The binder covers a patch of tropinone reductase I where β-strands lie beside a helix, forming a largely nonpolar surface with charged residues around its rim.

Target sequence: MAQEGNGNSSRCSSHNGDNGNRWSLQGMTALVTGGTKGIGHAVVEELARLGATVYTCSRNEAEINECLKDWKSKGFRVAGSACDVSSKSEREKLMFAVSSVFHGKLNILVSLTRP

Starting binder, a nanobody: QVQLQESGGGLVQPGGSLRLSCAASGSISNILISGWYRQTPGNQRELVATIDVFGNEKYADSLKGRFTISRENAENTVYLQMNSLKPEDTAIYYCKYHIILGRVDPYDYWGQGTQVTVSS

Folding the sequences together gives this model.
């Protein structure tokens, strides 16, 4: 979902500050569970590409760490940690971490479960 | 276990500058927030500055833009550049890391503190 701000899209002489920052998800915070594979991975990347700040998780610690390294190299604003979302205890710890970095403000939640 | 190594404190004249550093080592999965606090005798530790995993910086209002926090991700190191130092900046400065240790567990870790003394 994209919202155009006061931007006019000009490829020649436009202000650098308008390109992708003002009419996108800039300033939005997101949590995507299961973001290291498949649809979750695509959702994380698209939200980040649109300017959102994204926290994500995966059961597999090695996968999440590898994805985070890759996303950092692409300039995406993504953080994450391991989490088995079927565990209530781990979900609570995840939400504590998310609340810490987003200062209690979560705009978008994408909760992916197994098909 | 996480270990924090602080350095850069010392004695400086008013108006001078110091750069503090704090390197984190150990089995760290993720650093969510890092920062600096300071404490004078008889008082509680007070926030100086933080930087989060996304790069957002926060400063105590009383510092009037004299201090700058930054980090080096490759070495898990956070820095505090302190300029225009005043005698009231004399304190023990502590770094603090809010991390995910192991798989899922959030923890706060504090450094041992480094003394900064500003005197004529």
């Amino acid at each position: 979902m994209a919202q155009e701000g006061n931007g006019n899209s000009s490829r020649c002489s436009s202000h650098n500050g308008d390109n992708g920052n003002r009419w996108s998800l800039q300033g939005m915070t997101a949590l995507v569970t299961g973001g290291t594979k498949g649809i979750g991975h695509a959702v994380v990347e698209e939200l980040a590409r649109l300017g959102a700040t994204v926290y994500t998780c995966s059961r597999n610690e090695a996968e999440i760490n590898e994805c985070l390294k890759d996303w950092k190299s692409k300039g995406f604003r993504v953080a994450g940690s391991a989490c088995d979302v079927s565990s209530k205890s781990e979900r609570e710890k995840l939400m504590f971490a998310v609340s810490s970095v987003f200062h209690g403000k979560l705009n978008i939640l994408v909760s992916l479960t197994r098909p | 276990q996480v270990q924090l190594q602080e350095s850069g404190g010392g004695l400086v004249q008013p108006g001078g500058s110091l750069r503090l550093s704090c390197a984190a080592s150990g089995s760290i999965s993720n650093i969510l927030i890092s920062g600096w606090y300071r404490q004078t005798p008889g008082n509680q530790r007070e926030l100086v500055a933080t930087i989060d995993v996304f790069g957002n910086e926060k400063y105590a209002d009383s510092l009037k833009g004299r201090f700058t926090i930054s980090r080096e991700n490759a070495e898990n190191t956070v820095y505090l550049q302190m300029n225009s130092l005043k005698p009231e900046d004399t304190a023990i400065y502590y770094c603090k890391y809010h991390i995910i240790l192991g798989r899922v567990d959030p923890y706060d870790y504090w450094g041992q503190g480094t003394q900064v003394t500003v005197s004529s």

All structures and changes in binding described here are predictions, not measurements. Numbering runs sequentially along each chain and follows no antibody scheme. Each candidate makes substitutions in the baseline, the best binder so far.

Would p.Val53Ile/p.Ile100Val be predicted to bind less well than the starting design, where Val53 rests on target Ala79 and Ile100 grazes target Ser81 and Ala97? Yes, far less well. No reliable bound arrangement emerges, so contacts cannot explain why such conservative substitutions cost so much.

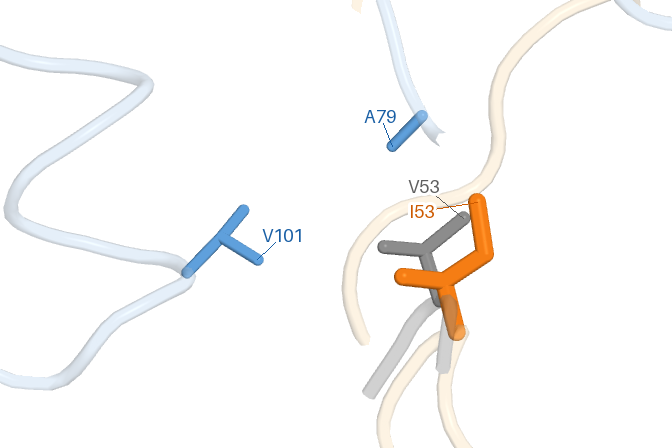
Binder p.Val53Ile is shown with the old side chain gray, the new one orange, and target Ala79 and Val101 blue. Each close-up shows one of several predicted models, with close polar atoms joined by dashes; only those that persist from model to model count as bonds in the text.

Binder Leu32 touches target Ala97 and Val101, binder Phe54 spans target Thr53, Val54, Arg77, Val78, Ala79, Val101 and Phe102, and binder Pro106 meets target Lys93 and Phe96. Is p.Leu32Ile/p.Phe54Val/p.Pro106Ile modelled as a stronger binder or a weaker one? A much weaker one. Its placement is uncertain; losing the broad aromatic contact is a plausible cause, though not an isolated one.

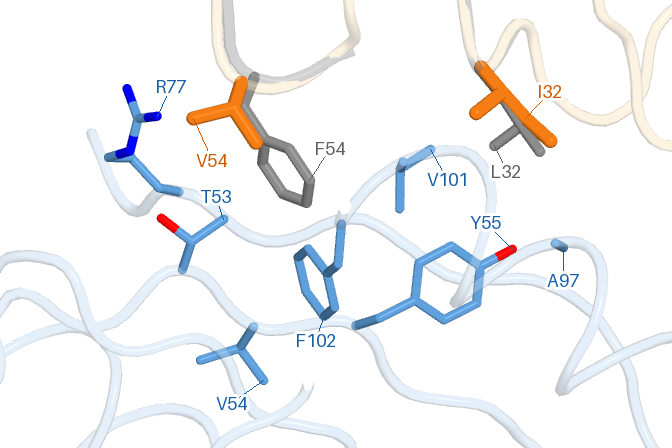
Binder p.Phe54Val/p.Leu32Ile is overlaid on the baseline pose near target Arg77, Ala97 and Val101.

Is p.Phe54Trp/p.Gly102Glu, which changes that same phenylalanine and a glycine skimming target Glu61, expected to be a better binder? No, a far poorer one. It finds no dependable pose. The larger ring might crowd its site, or the new acid might repel target Glu61.

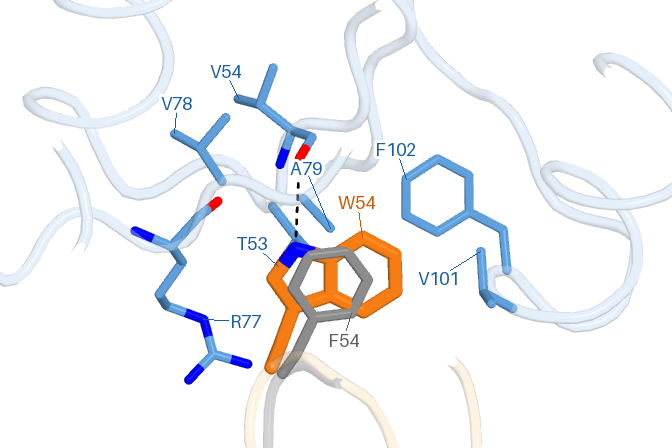
Binder p.Phe54Trp appears beside target Thr53, Arg77 and Val101.

In the binder's CDR3 loop, His98 hydrogen-bonds to target Ser100, and Pro106 lies against target Lys93 and Phe96. Is predicted binding worse or better with p.His98Val/p.Pro106Val? Better, and both substitutions enter the baseline. Val98 has no lasting contact, while Val106 sits on target Phe96 and Ala97. Binder Arg103 gains a backbone-to-backbone hydrogen bond with target Ala82, and binder Val104 reaches target Leu94, suggesting that the pair lets the loop settle more closely.

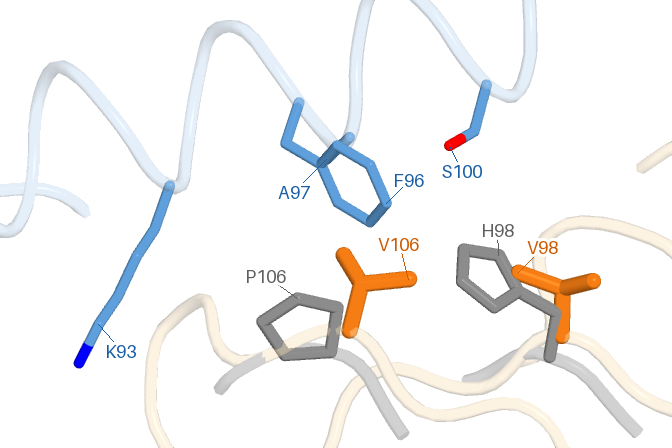
Binder p.Pro106Val/p.His98Val is shown with target Phe96, Ala97 and Ser100.

Binder Asn56 hydrogen-bonds to target Arg77, and binder Asp105 forms a salt bridge with target Lys93. True or false: p.Asn56Arg/p.Asp105Gln would cost some predicted binding. True, a great deal. Arg56 bonds instead to the backbone of target Val101, and Gln105 trades the salt bridge for a hydrogen bond. Making the binder more positive probably suits these basic partners poorly.

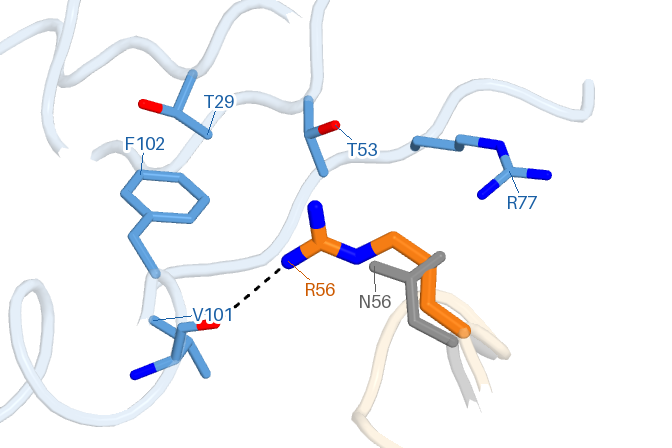
Binder p.Asn56Arg appears near target Arg77 and Val101.

Binder Asn30 hydrogen-bonds to the backbone of target Gly80, Gly102 brushes target Glu61, and Val106 contacts target Phe96 and Ala97. Would p.Asn30Tyr/p.Gly102Arg/p.Val106Pro be expected to bind less well? Yes, much less well. Tyr30 loses the bond and Arg102 finds no stable partner, although Pro106 keeps valine's contacts. Binder Val53 and Phe54 also lose contacts, so the disturbance may be widespread.

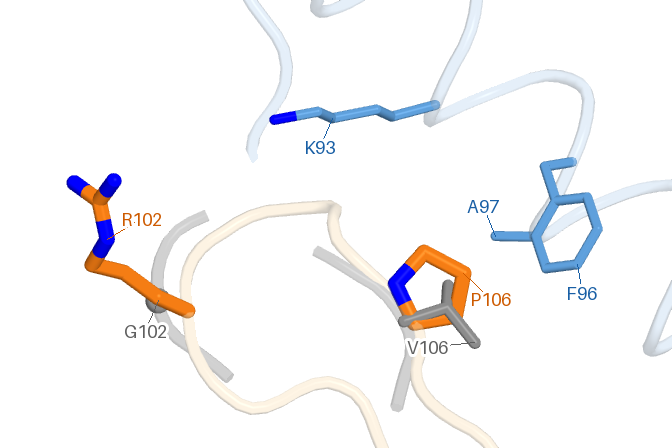
Binder p.Val106Pro/p.Gly102Arg is shown with target Lys93, Phe96 and Ala97.

Binder Asn56 bonds to target Arg77, Ile100 lightly touches target Tyr55 and Ser81, and Asp108 has no regular partner. Which describes p.Asn56Asp/p.Ile100Leu/p.Asp108Ala, a stronger predicted binder or a weaker one? A stronger one, and it becomes the baseline. Asp56 forms a salt bridge with target Arg77, Leu100 settles on target Ser81, and Ala108 grazes target Phe96. Binder Lys58 now meets target His103, while binder Val53 and Phe54 give up some contacts. Charge pairing plausibly helps, but the substitutions are not tested separately.

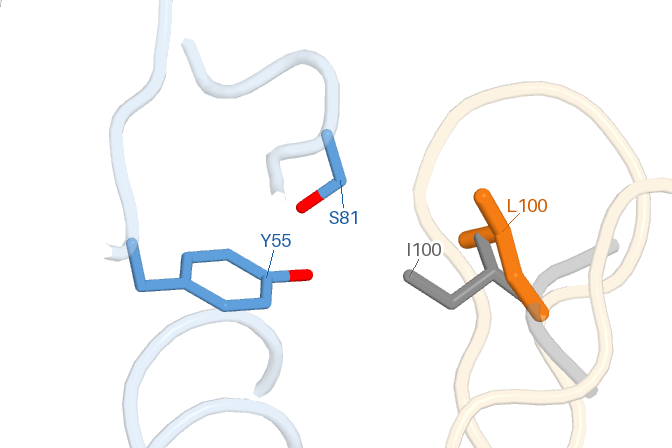
Binder p.Ile100Leu appears beside target Tyr55 and Ser81.

Binder Thr50 skims target His103, Lys58 lies against that histidine, and Val98 now rests on target Ser100. Is p.Thr50Trp/p.Lys58Gln/p.Val98Trp computed to be the better binder? No, it is far poorer. Trp50 contacts target His103, but Gln58 and Trp98 hold nothing consistently, and binder Leu32 and Ile33 lose packing. The bulky rings may push the binder off the helix.

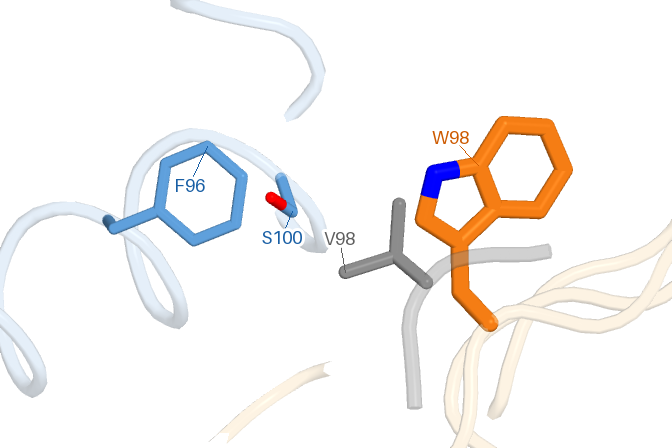
Binder p.Val98Trp is shown with target Phe96 and Ser100.

Is modelled binding worse or better with p.Leu32Val, which shortens the CDR1 side chain bridging target Ala97 and Val101? Much worse. Val32 keeps target Val101 but loses Ala97, and binder Val104 slips from target Ala82. Leucine's reach along this helix appears to matter.

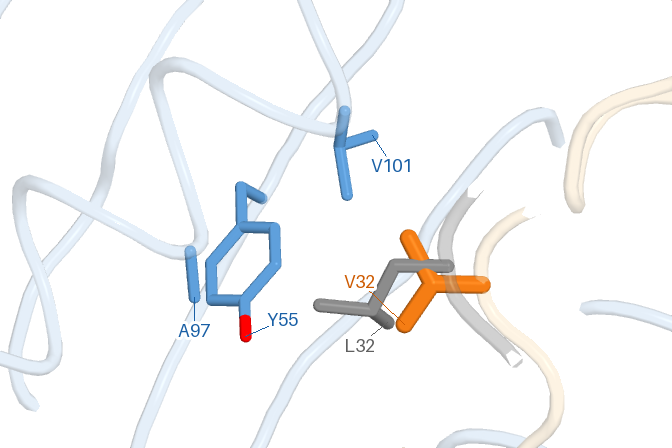
Binder p.Leu32Val appears near target Tyr55, Ala97 and Val101.

Binder Asp52 and Val53 graze target Val101, Val53 also brushes target Ala79, and Val106 sits on target Phe96 and Ala97. True or false: p.Asp52Gly/p.Val53Pro/p.Val106Phe would lose predicted binding. True, binding is lost. Gly52 has no persistent contact, Pro53 packs more firmly, and Phe106 adds target Ser81 as binder Leu100 loses it. Crowding or an altered CDR2 backbone may outweigh the added packing.

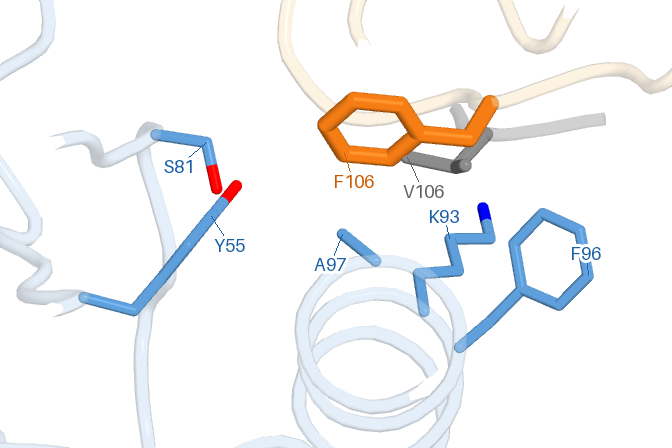
Binder p.Val106Phe is shown with target Ser81, Phe96 and Ala97.

Binder Phe54 covers the target's strands, while binder Arg103 bonds to the backbone of target Arg59, touches target Glu61 and Ala82, and pairs with target Glu90. Would p.Phe54Leu/p.Arg103Val be predicted to bind less well? Yes, by a wide margin. No trustworthy complex results, perhaps because two well-connected side chains go at once.

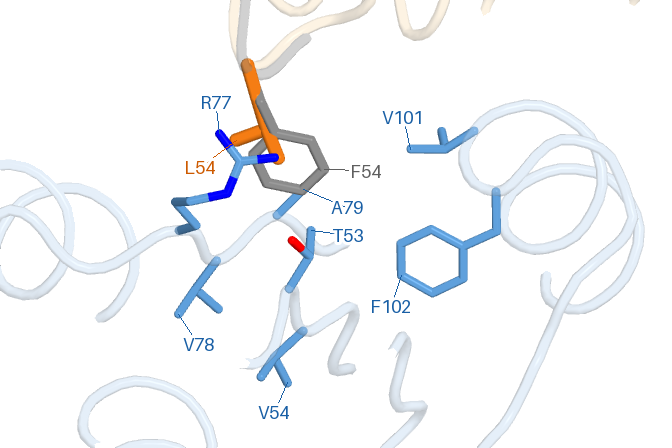
Binder p.Phe54Leu is overlaid on the baseline pose near target Thr53, Arg77 and Ala79.

Is p.Asp105Tyr, replacing the salt-bridge partner of target Lys93, expected to be a stronger or weaker binder? Far weaker. Tyr105 makes no sustained contact. With nothing else substituted, the lost charge pair is the likely reason.

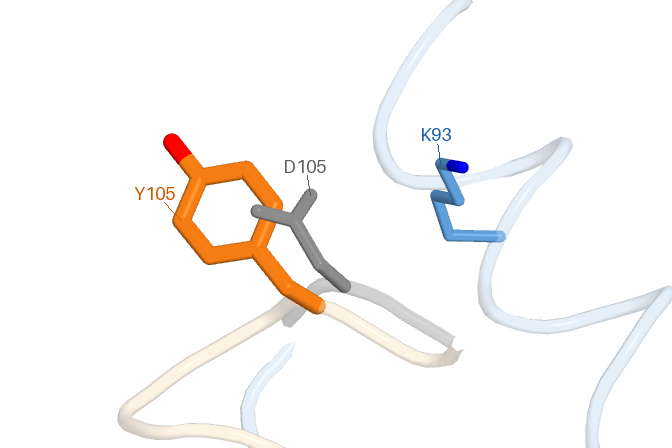
Binder p.Asp105Tyr appears beside target Lys93.

In the current baseline, binder Asn30 has no lasting hold on the target. Is p.Asn30Lys predicted to be a better binder? Yes, and it becomes the baseline. Lys30 hydrogen-bonds to the backbone of target Gly80, although binder Leu32 loses target Val101. The longer, flexible donor probably reaches that backbone more easily.

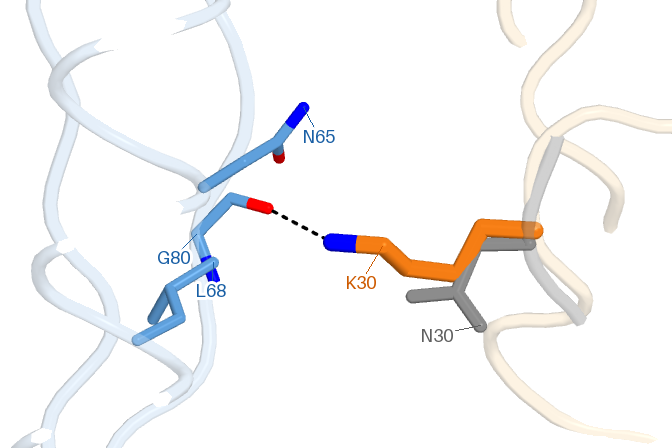
Binder p.Asn30Lys is shown with target Asn65, Leu68 and Gly80.

Binder Leu32 rests on target Ala97, and Phe54 on target Thr53, Arg77, Val78, Ala79 and Val101. Is computed binding worse or better with p.Leu32Val/p.Phe54Trp? Far worse. Trp54 adds target Phe102 and a hydrogen bond to the backbone of target Val78, but Val32 hardly reaches the helix. Valine was already costly alone, so tryptophan's own effect remains unclear.

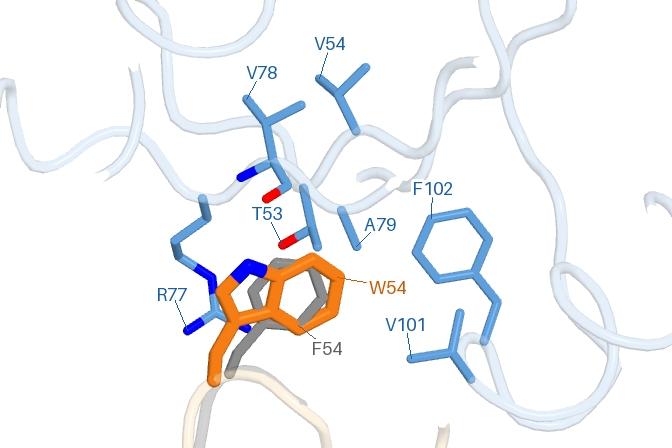
Binder p.Phe54Trp appears near target Val78, Val101 and Phe102.

Binder Leu32 touches target Ala97, Val106 touches target Phe96 and Ala97, and Tyr107 skims target Phe96. True or false: p.Leu32Pro/p.Val106Thr/p.Tyr107Asp would cost predicted binding. True, heavily. Thr106 keeps its neighbors and binder Lys30 gains a bond to target Asn65, but Pro32 only grazes target Val101, which binder Phe54 loses. Reduced nonpolar packing may be responsible.

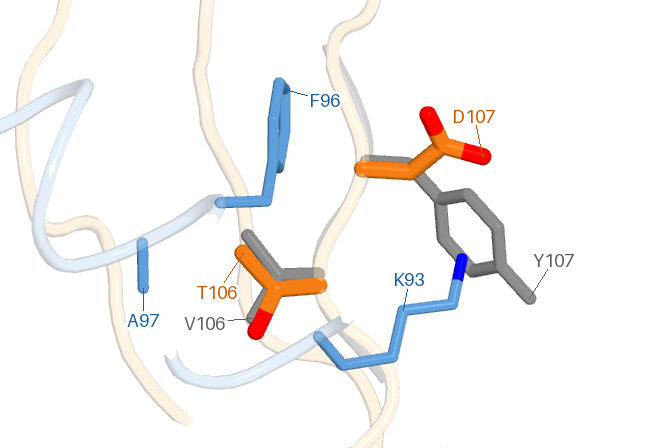
Binder p.Val106Thr/p.Tyr107Asp is shown with target Lys93, Phe96 and Ala97.

Would p.Tyr107Leu, changing only that glancing contact with target Phe96, be expected to bind less well? No, about as well, and the baseline keeps tyrosine. Leu107 touches the same ring just as lightly, suggesting that neither side chain contributes much.

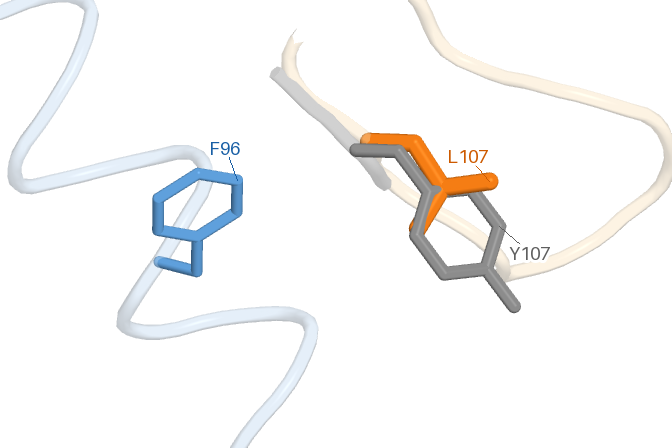
Binder p.Tyr107Leu appears beside target Phe96.

Binder Phe54 lies across the target's strands, Asp56 pairs with target Arg77, and Gly102 brushes target Glu61. Is p.Phe54His/p.Asp56Gly/p.Gly102Arg modelled as stronger or weaker? Much weaker. It cannot be placed reliably, possibly because nonpolar packing and a neighboring salt bridge are disrupted together.

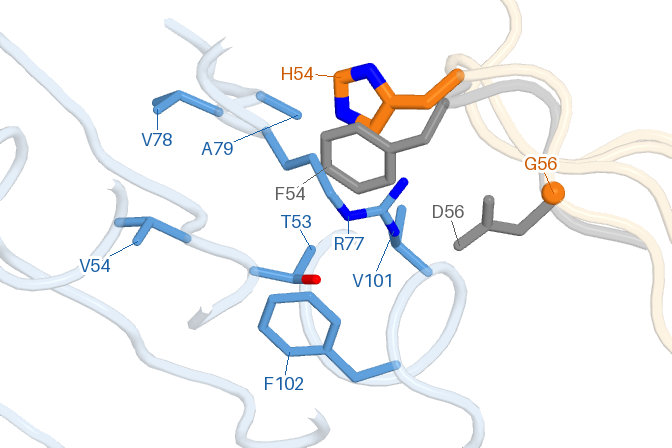
Binder p.Phe54His/p.Asp56Gly is overlaid on the baseline pose near target Arg77, Ala79 and Val101.

Is p.Phe54His alone, changing the ring that spans the strands and target Val101, predicted to give a better binder? No, a far poorer one. Again no convincing pose emerges. Histidine is aromatic, but probably too small and polar for this surface.

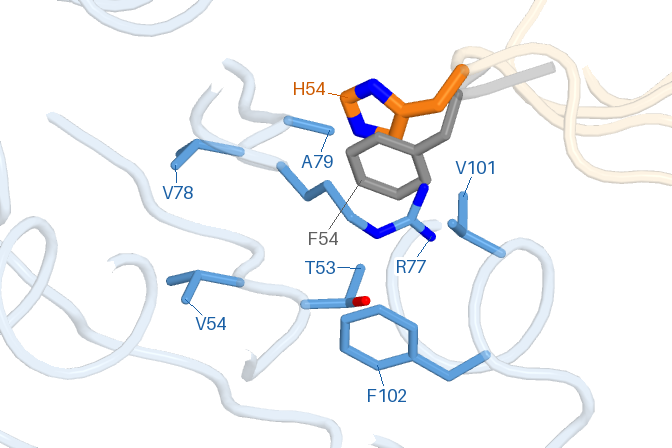
Binder p.Phe54His is overlaid on the baseline pose near target Thr53, Arg77 and Val101.

The best design overall is p.Asn30Lys/p.Asn56Asp/p.His98Val/p.Ile100Leu/p.Pro106Val/p.Asp108Ala. It is predicted to bind far better than the start, with a confidently modelled interface.

Final sequence: QVQLQESGGGLVQPGGSLRLSCAASGSISKILISGWYRQTPGNQRELVATIDVFGDEKYADSLKGRFTISRENAENTVYLQMNSLKPEDTAIYYCKYVILLGRVDVYAYWGQGTQVTVSS

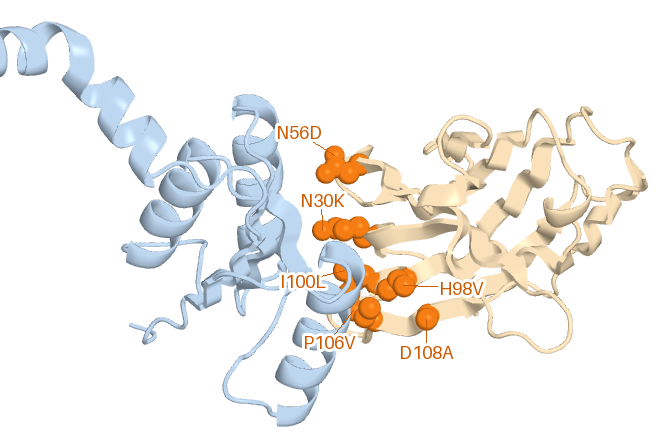
The final complex shows the target pale blue, the binder pale orange, and side chains that differ from the start as orange spheres.

The predictions favor a nonpolar center bordered by matched charges. Binder Phe54 should cover the strands around target Ala79, and binder Leu32 should reach target Ala97. Binder Asp105 supplies the acid for target Lys93, and Lys30 a long hydrogen-bond donor for the backbone of target Gly80. Single substitutions support each of these choices.

With less certainty, since the evidence comes from combined substitutions, the predictions favor binder Asp56 opposite target Arg77, Arg103 opposite target Glu90, and modest aliphatic side chains in CDR3: Val98 on target Ser100, Leu100 near target Ser81, and Val106 on target Phe96 and Ala97. They argue against shortening binder Leu32, putting a small polar ring at binder position 54, or removing the acids that face the target's basic residues. Extra bulk also calls for caution, because candidates with new, larger rings can gain contacts and still lose predicted binding.